# Editing a minibinder against a bacterial sulfur carrier

A methionine on a surface loop marks the site examined here, on the sulfur carrier subunit of bacterial molybdopterin synthase. Aromatic rings and charged side chains share that surface, and a helical minibinder of 73 residues is modeled against it.

Target sequence: MTIRVRYFAALREQMGRAEEQLAFEDLASVADVWKAVCRGKRLPEDVLCAVNMDYAGADTPVKDGDEVAFFPPVTGG

Starting binder: PPFEAKREYESFDDLKADAKRLVRELEALPELTPDQERAQDEAMFLAALVPPLGISLEEGVRRVERAAERARR

Computed backbone of the complex, before any changes:
Amino acid sequence: MTIRVRYFAALREQMGRAEEQLAFEDLASVADVWKAVCRGKRLPEDVLCAVNMDYAGADTPVKDGDEVAFFPPVTGG
Amino acid sequence: PPFEAKREYESFDDLKADAKRLVRELEALPELTPDQERAQDEAMFLAALVPPLGISLEEGVRRVERAAERARR
Repeated sequence: MTIRVRYFAALREQMGRAEEQLAFEDLASVADVWKAVCRGKRLPEDVLCAVNMDYAGADTPVKDGDEVAFFPPVTGG
Repeated sequence: PPFEAKREYESFDDLKADAKRLVRELEALPELTPDQERAQDEAMFLAALVPPLGISLEEGVRRVERAAERARR
């Protein structure tokens, strides 16, 4: 299973990269993707997520070839 | 021309399609200026998050137009 992971705004800076390919078995959801890229840390509740450019929640399923995007909490402009 | 907003939007589908186009155009650049990074962030937000977050079409249009302007700088 391969997932393209993208980071936007302040998360791009925090992760030190704009994107990565995640090759992983048994990924079920957006939350699992986050744990895999963030050293096992839990997805913060205020991080916004999208799957294939559509809004997604932590429990949204993922499949091979999906693109998962993470955004920091919404701020003023 | 690249980084030009559509003049008229009639639906969220139009807005989303144009926002996705801006994302793709910005992805083609080897490096982004600070204004282009802001434009990429905004375009991706509009492409992915706008209808679920309750932003009106009118506000979405203003934000796409601003993102396109920033992308040209």

At the start, binder helix 1 meets that methionine, Met53, and the target's strand residues Arg4 and Arg6. Helix 2 runs from target Arg12 past Phe8 and Phe71 to Tyr55.

Each step edits the template, meaning the best design so far, and is compared with it. All structures and binding effects are computed, and none has been tested by experiment.

## Step 1: leucine 49 to valine

Binder Leu49, in helix 2, rests against target Leu48, Tyr55 and Phe71. Does valine here reduce the predicted affinity?

Result: No, it leaves it about as is, and the template stays. Val49 reaches only target Leu48, but binder Ala48 shifts from target Met53 to Phe71, which may compensate.

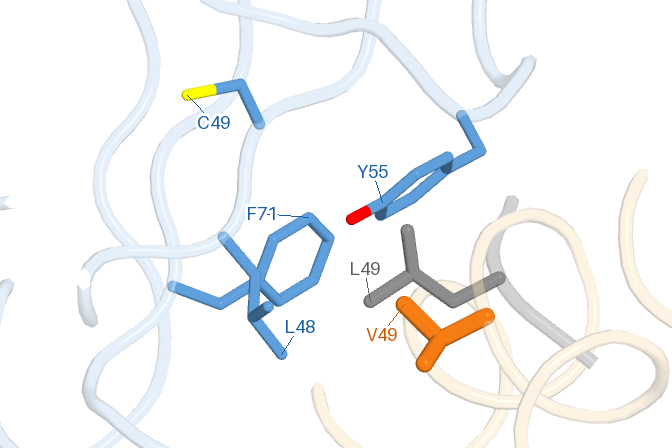
Leucine 49 (gray) to valine (orange), with target Leu48, Tyr55 and Phe71 in blue. These views use one predicted model apiece and draw its polar contacts as dashes; the text counts only contacts that most of the models share.

## Step 2: glutamate 37 to lysine

Binder Glu37, in helix 2, only grazes target Arg12. What does reversing its charge do to the modeled affinity?

Result: Nothing meaningful, so glutamate stays. Lysine also just brushes the arginine, probably too lightly for its charge to matter.

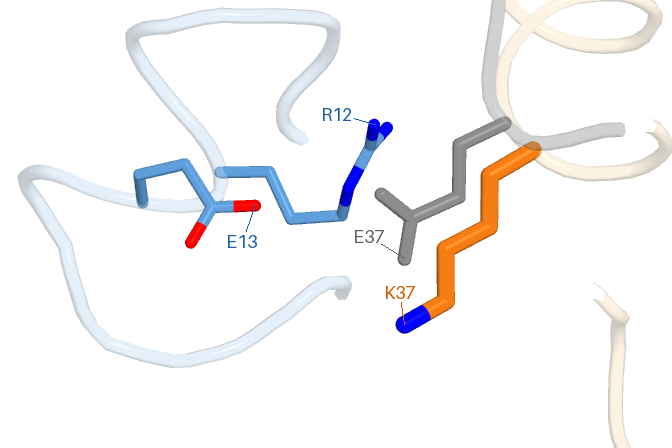
Glutamate 37 to lysine, near target Arg12 and Glu13.

## Step 3: methionine 44 to isoleucine

Consider isoleucine in place of Met44, which extends from helix 2 among target Phe8, Met53 and Phe71. Does it raise, lower, or preserve predicted binding?

Result: It preserves it, and the template is unchanged. Ile44 misses target Phe71, and binder Ala48 loses its backbone hydrogen bond with target Tyr55. New packing, including binder Leu53 against target Val74, may offset this.

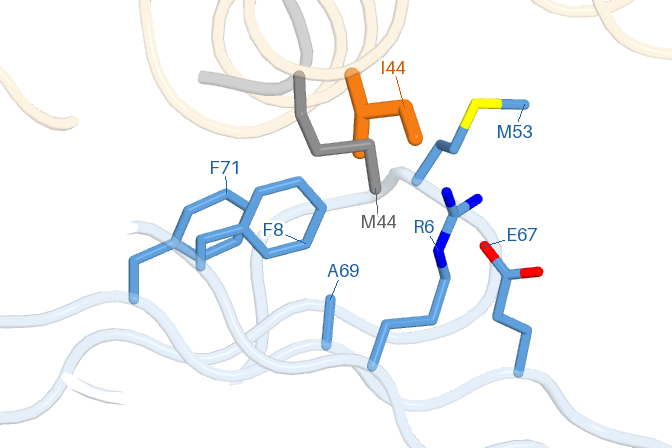
Methionine 44 to isoleucine, among target Phe8, Met53 and Phe71.

## Step 4: methionine 44 to leucine

Would leucine, replacing the same methionine among the same three target residues, tighten or loosen the modeled grip?

Result: Loosen it, so Met44 remains. Leucine keeps all three partners, though binder Ala48 leaves target Met53 and binder Asp41 shifts its packing from target Ala9 to Phe8. These contacts do not clearly explain why leucine fares worse than isoleucine.

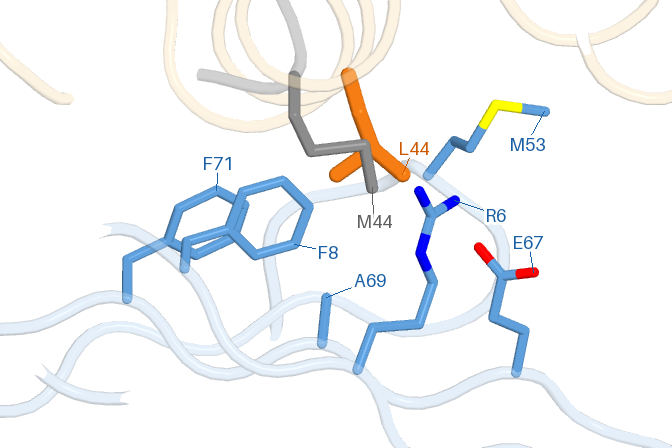
Methionine 44 to leucine, among target Phe8, Met53 and Phe71.

## Step 5: leucine 49 to isoleucine

Isoleucine moves the branch point of binder Leu49, which touches target Leu48, Tyr55 and Phe71. Does this variant gain or lose affinity against the template?

Result: Neither; predicted affinity is conserved, and leucine stays. Ile49 keeps target Leu48 and Phe71 but misses Tyr55. As with valine, that contact appears dispensable.

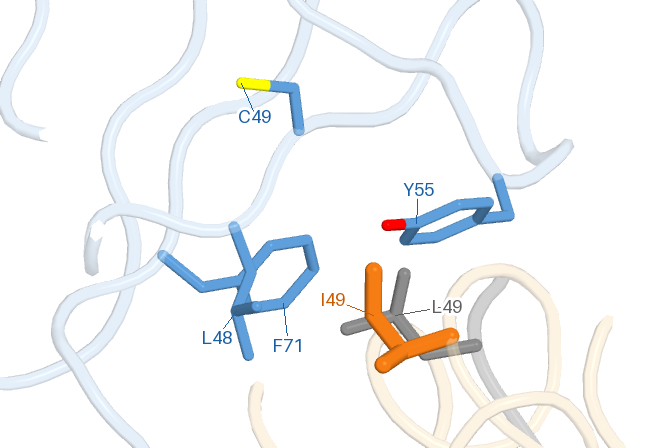
Leucine 49 to isoleucine, beside target Leu48, Tyr55 and Phe71.

## Step 6: glutamate 37 to glutamine

Glutamine keeps the length of binder Glu37, at the fringe of target Arg12, but removes its charge. Does that reduce the computed affinity?

Result: No, it remains about level, and the edit is not kept. Gln37 lies against the arginine, apparently adding little.

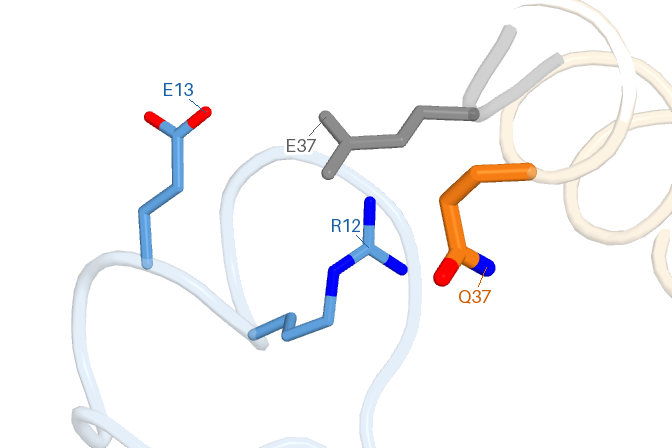
Glutamate 37 to glutamine, near target Arg12 and Glu13.

## Step 7: glutamate 27 to aspartate

Binder Glu27, in helix 1, forms salt bridges with target Arg4 and Arg6. What does a shorter acid do to predicted affinity?

Result: It raises it, and Asp27 enters the template. This model shows only the bridge to target Arg6, with the like-charged target Glu67 nearby, so the contacts do not explain the gain.

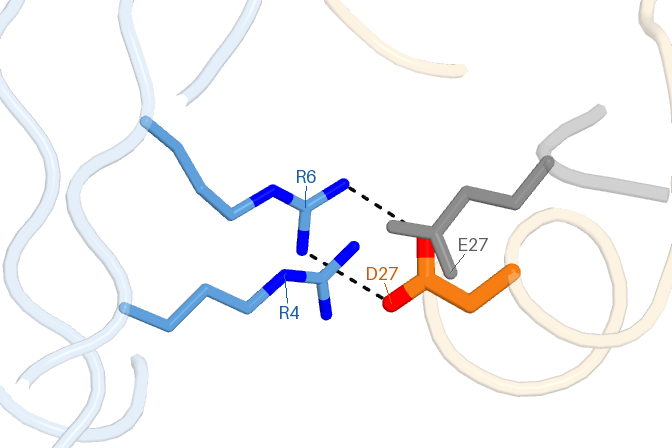
Glutamate 27 to aspartate, facing target Arg4 and Arg6.

## Step 8: glutamine 40 to phenylalanine, leucine 53 to tryptophan

In helix 2, Gln40 skims target Arg6 and Phe8, while Leu53 skims target Leu48 and Val74. Consider aromatic rings at both positions. Do they raise, lower, or preserve modeled binding?

Result: They lower it, and neither is kept. Both rings settle against those neighbors, and the tryptophan also reaches target Tyr55. However, binder Glu37 loses the salt bridge it makes to target Arg12 in this template, and binder Asp41 loses its hydrogen bond to target Ala9. Added bulk may disturb these polar contacts, though neither edit can be singled out.

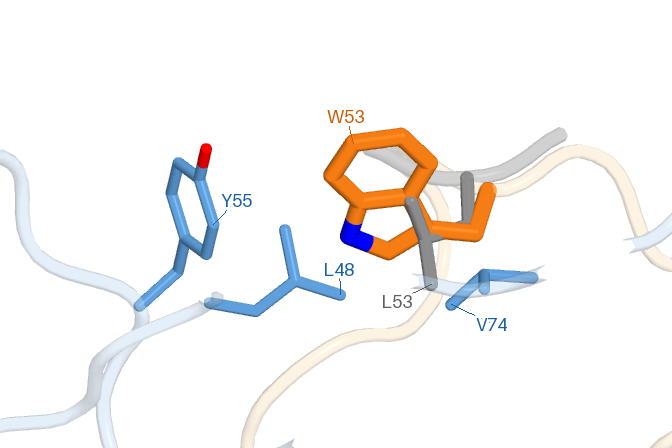
Leucine 53 to tryptophan, near target Leu48, Tyr55 and Val74.

## Step 9: aspartate 41 to alanine, alanine 47 to leucine

In helix 2, Asp41 hydrogen-bonds to the backbone of target Ala9 and pairs with target Arg12, while Ala47 hardly reaches target Met53. Would these two edits tighten or loosen the predicted grip?

Result: Loosen it, so the template stands. Leu47 meets target Met53 and Ala41 meets target Phe8, but the aspartate's polar bonds vanish, as does the backbone bond from binder Ala48 to target Tyr55. The new packing probably cannot repay those losses, although the edits are not tested apart.

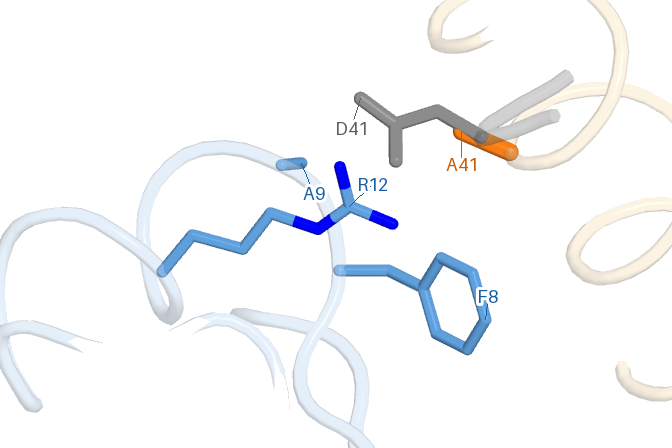
Aspartate 41 to alanine, beside target Phe8, Ala9 and Arg12.

## Step 10: leucine 49 to phenylalanine

Binder Leu49 still lies against target Leu48, Tyr55 and Phe71. Does the phenylalanine variant gain or lose affinity compared with the template?

Result: It gains predicted affinity, and Phe49 is carried forward. The ring keeps all three partners and adds target Cys49. Elsewhere, binder Phe45 meets target Phe71, and binder Lys16 and Ala48 engage target Asp54. A broad ring plausibly fills this partly aromatic patch better than leucine, isoleucine or valine.

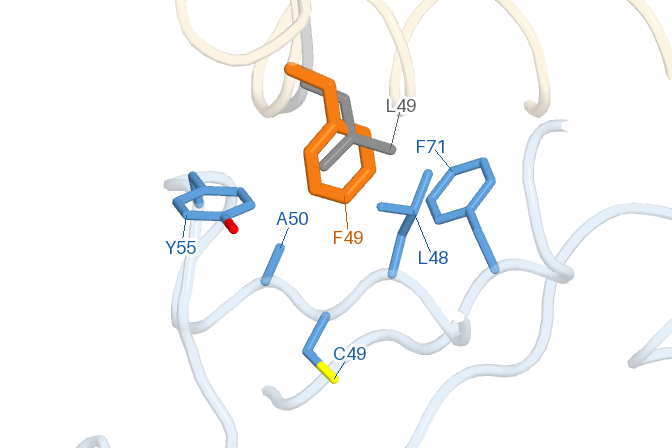
Leucine 49 to phenylalanine, with target Leu48, Cys49, Tyr55 and Phe71.

## Step 11: glutamate 37 to aspartate

In the current template, binder Glu37 lies along target Arg12 and forms a salt bridge with it. Does shortening it to aspartate reduce the expected affinity?

Result: Yes, it reduces it, so Glu37 stays. Asp37 has the same charge but no lasting target contact, suggesting that reach matters here.

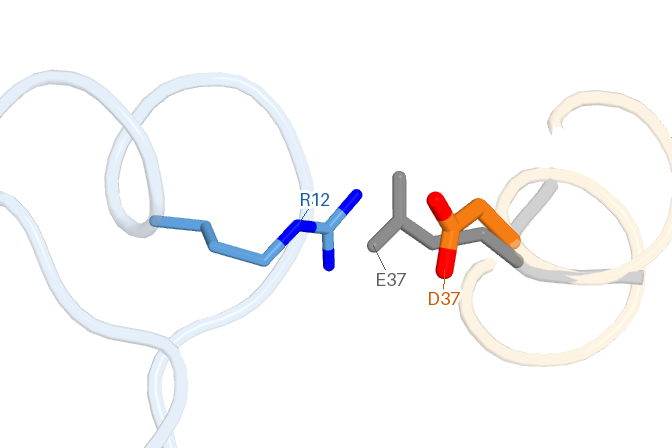
Glutamate 37 to aspartate, near target Arg12.

## Step 12: valine 61 to arginine

Binder Val61, in helix 3, has no consistent contact with the target. What does arginine there do to the computed affinity?

Result: It raises it, and Arg61 joins the template. The arginine makes no lasting target contact either, so the interface offers no explanation. An effect on the binder's own fold is possible, since arginine generally suits helices better than valine.

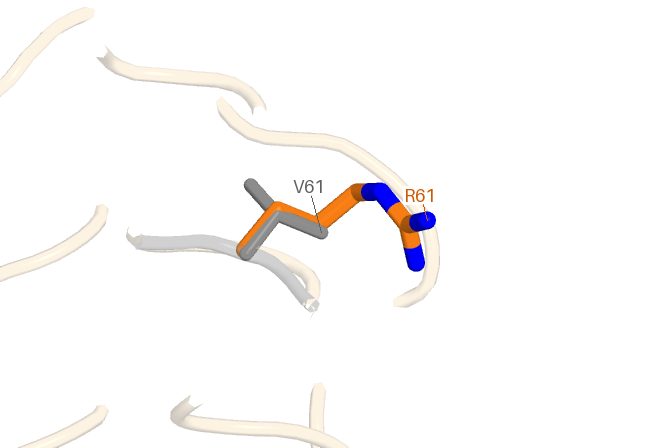
Valine 61 to arginine, with no target residue close enough to draw.

## Step 13: arginine 24 to phenylalanine, phenylalanine 45 to valine

Arg24, in helix 1, brushes target Met53, and Phe45, in helix 2, covers target Phe71 and Val74. Consider adding a ring at the first position and removing the ring at the second. Does this raise, lower, or preserve predicted binding?

Result: It lowers it sharply, and both edits are dropped. Phe24 rests on target Met53, but Val45 no longer reaches target Val74, and binder Glu37 loses its bridge to target Arg12. The smaller valine may leave a gap, though either edit could be responsible.

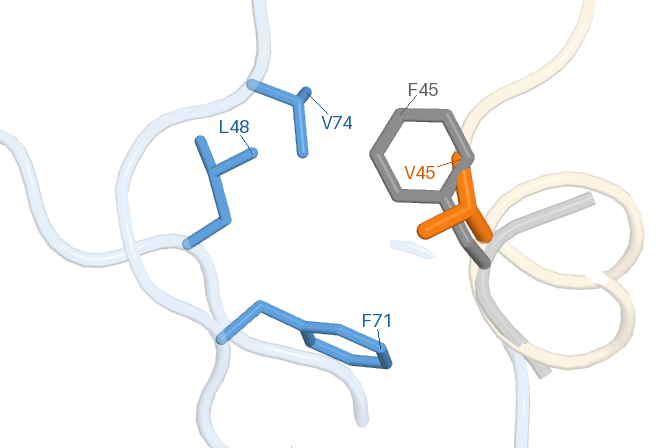
Phenylalanine 45 to valine, near target Leu48, Phe71 and Val74.

## Step 14: lysine 16 to arginine

Binder Lys16, in helix 1, forms a salt bridge with Asp54 on a target loop. Would arginine tighten or loosen the modeled grip?

Result: Neither, likely, and lysine stays. Arg16 makes the same bridge, so either positive side chain seems to serve.

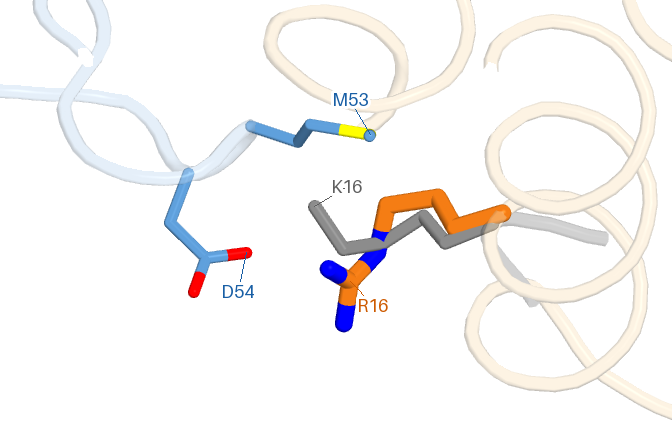
Lysine 16 to arginine, beside target Met53 and Asp54.

## Step 15: lysine 20 to valine, aspartate 27 to glutamine

In helix 1, Lys20 lies against target Met53 and pairs with target Asp54. Binder Asp27 now bridges both target Arg4 and Arg6. With both positions made neutral, does the variant gain or lose affinity?

Result: It loses a great deal of predicted affinity, and the template holds. Val20 still touches target Met53, but Gln27 only grazes target Arg6 and Glu67, and binder Gln40 loses a hydrogen bond to that arginine. The missing salt bridges are the likely cause, with each edit's share unknown.

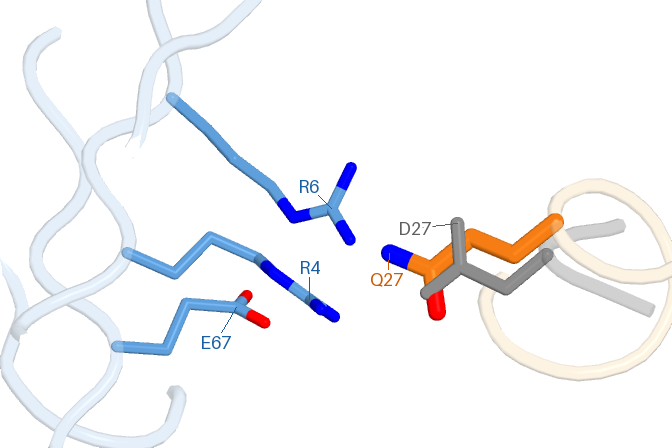
Aspartate 27 to glutamine, facing target Arg4, Arg6 and Glu67.

## Step 16: glutamate 37 to glutamine

This edit returns in a template where binder Glu37 both leans on target Arg12 and pairs with its charge. Does glutamine now reduce the predicted affinity?

Result: No, it leaves it about the same, and Glu37 is retained. Gln37 still leans on the arginine, though the salt bridge goes, along with the bond from binder Gln40 to target Arg6. Set beside the aspartate result, this suggests that length matters more than charge.

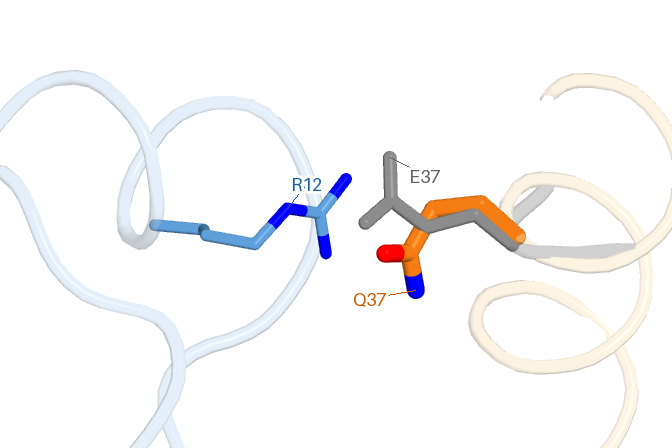
Glutamate 37 to glutamine, beside target Arg12.

## Step 17: alanine 48 to serine, phenylalanine 49 to tyrosine

In helix 2, Ala48 touches target Asp54 and shares a backbone hydrogen bond with target Tyr55. Binder Phe49 sits against target Leu48, Cys49, Tyr55 and Phe71. What does adding a hydroxyl to each do to modeled affinity?

Result: It lowers it, so neither is kept. Ser48 and Tyr49 gain hydrogen bonds to the target backbone at Met53 and Cys49, respectively, while binder Phe45 leaves target Phe71. Taking hydroxyls out of water may cost more than the new bonds return, but the two effects cannot be separated.

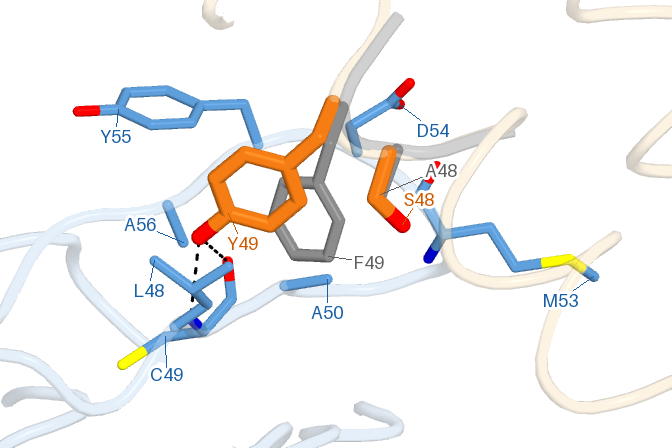
Alanine 48 to serine and phenylalanine 49 to tyrosine, with target Cys49, Met53, Asp54 and Tyr55.

## Step 18: proline 1 to glycine, proline 51 to glutamate

Neither Pro1, in the binder's opening loop, nor Pro51, in helix 2, stays in contact with the target. Consider replacing both. Does this raise, lower, or preserve predicted binding?

Result: It raises it, and both edits are kept. Neither new residue engages the target, and binder Lys16 loses its bridge to target Asp54, so contacts do not account for the gain. Removing a proline may steady helix 2, but that edit is not tested alone.

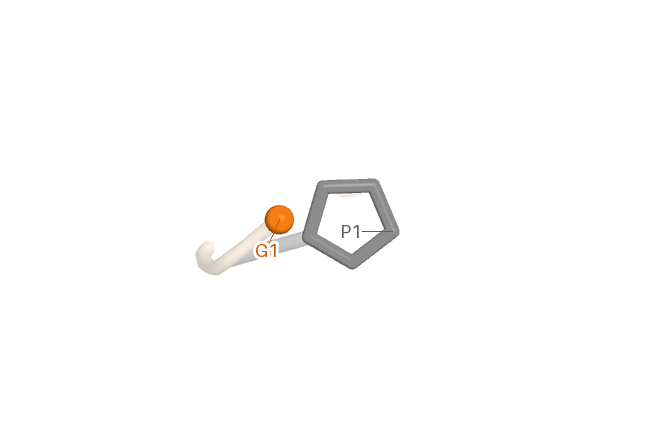
Proline 1 to glycine, with no target residue near enough to show.

## The resulting design

The best design in the series carries Gly1, Asp27, Phe49, Glu51 and Arg61. Its predicted binding ranks far above that of the start, and its interface is modeled with confidence.

Final binder: GPFEAKREYESFDDLKADAKRLVRELDALPELTPDQERAQDEAMFLAAFVEPLGISLEEGRRRVERAAERARR

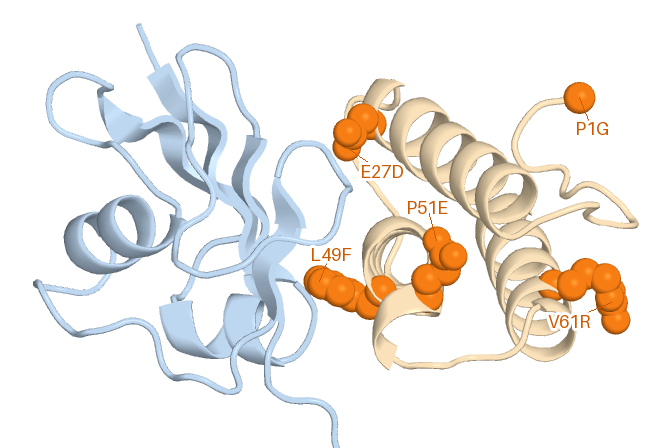
The final complex, with the target pale blue, the binder pale orange and side chains that differ from the start as orange spheres.

## What this target wants from a binder

The predictions favor a hydrophobic center on helix 2. Binder Met44 fits among target Phe8, Met53 and Phe71, and isoleucine is tolerated there. Binder Phe45 covers target Phe71 and Val74, and binder Pro52 rests on target Tyr55. At binder position 49, phenylalanine is preferred to smaller aliphatic side chains.

Around that center, the models favor complementary polar groups: a short acid at binder position 27 for target Arg4 and Arg6, lysine at 20 for target Asp54, and aspartate at 41 for target Arg12 and the Ala9 backbone. Binder position 37 seems to need the reach of glutamate or glutamine. Positions away from the interface can also improve predicted binding.

The predictions disfavor leucine at binder position 44 and aspartate at 37. From paired edits only, they also argue against neutralizing 20 and 27, placing large rings at 40 and 53, adding hydroxyls at 48 and 49, or giving up Asp41 or Phe45 while adding packing against target Met53.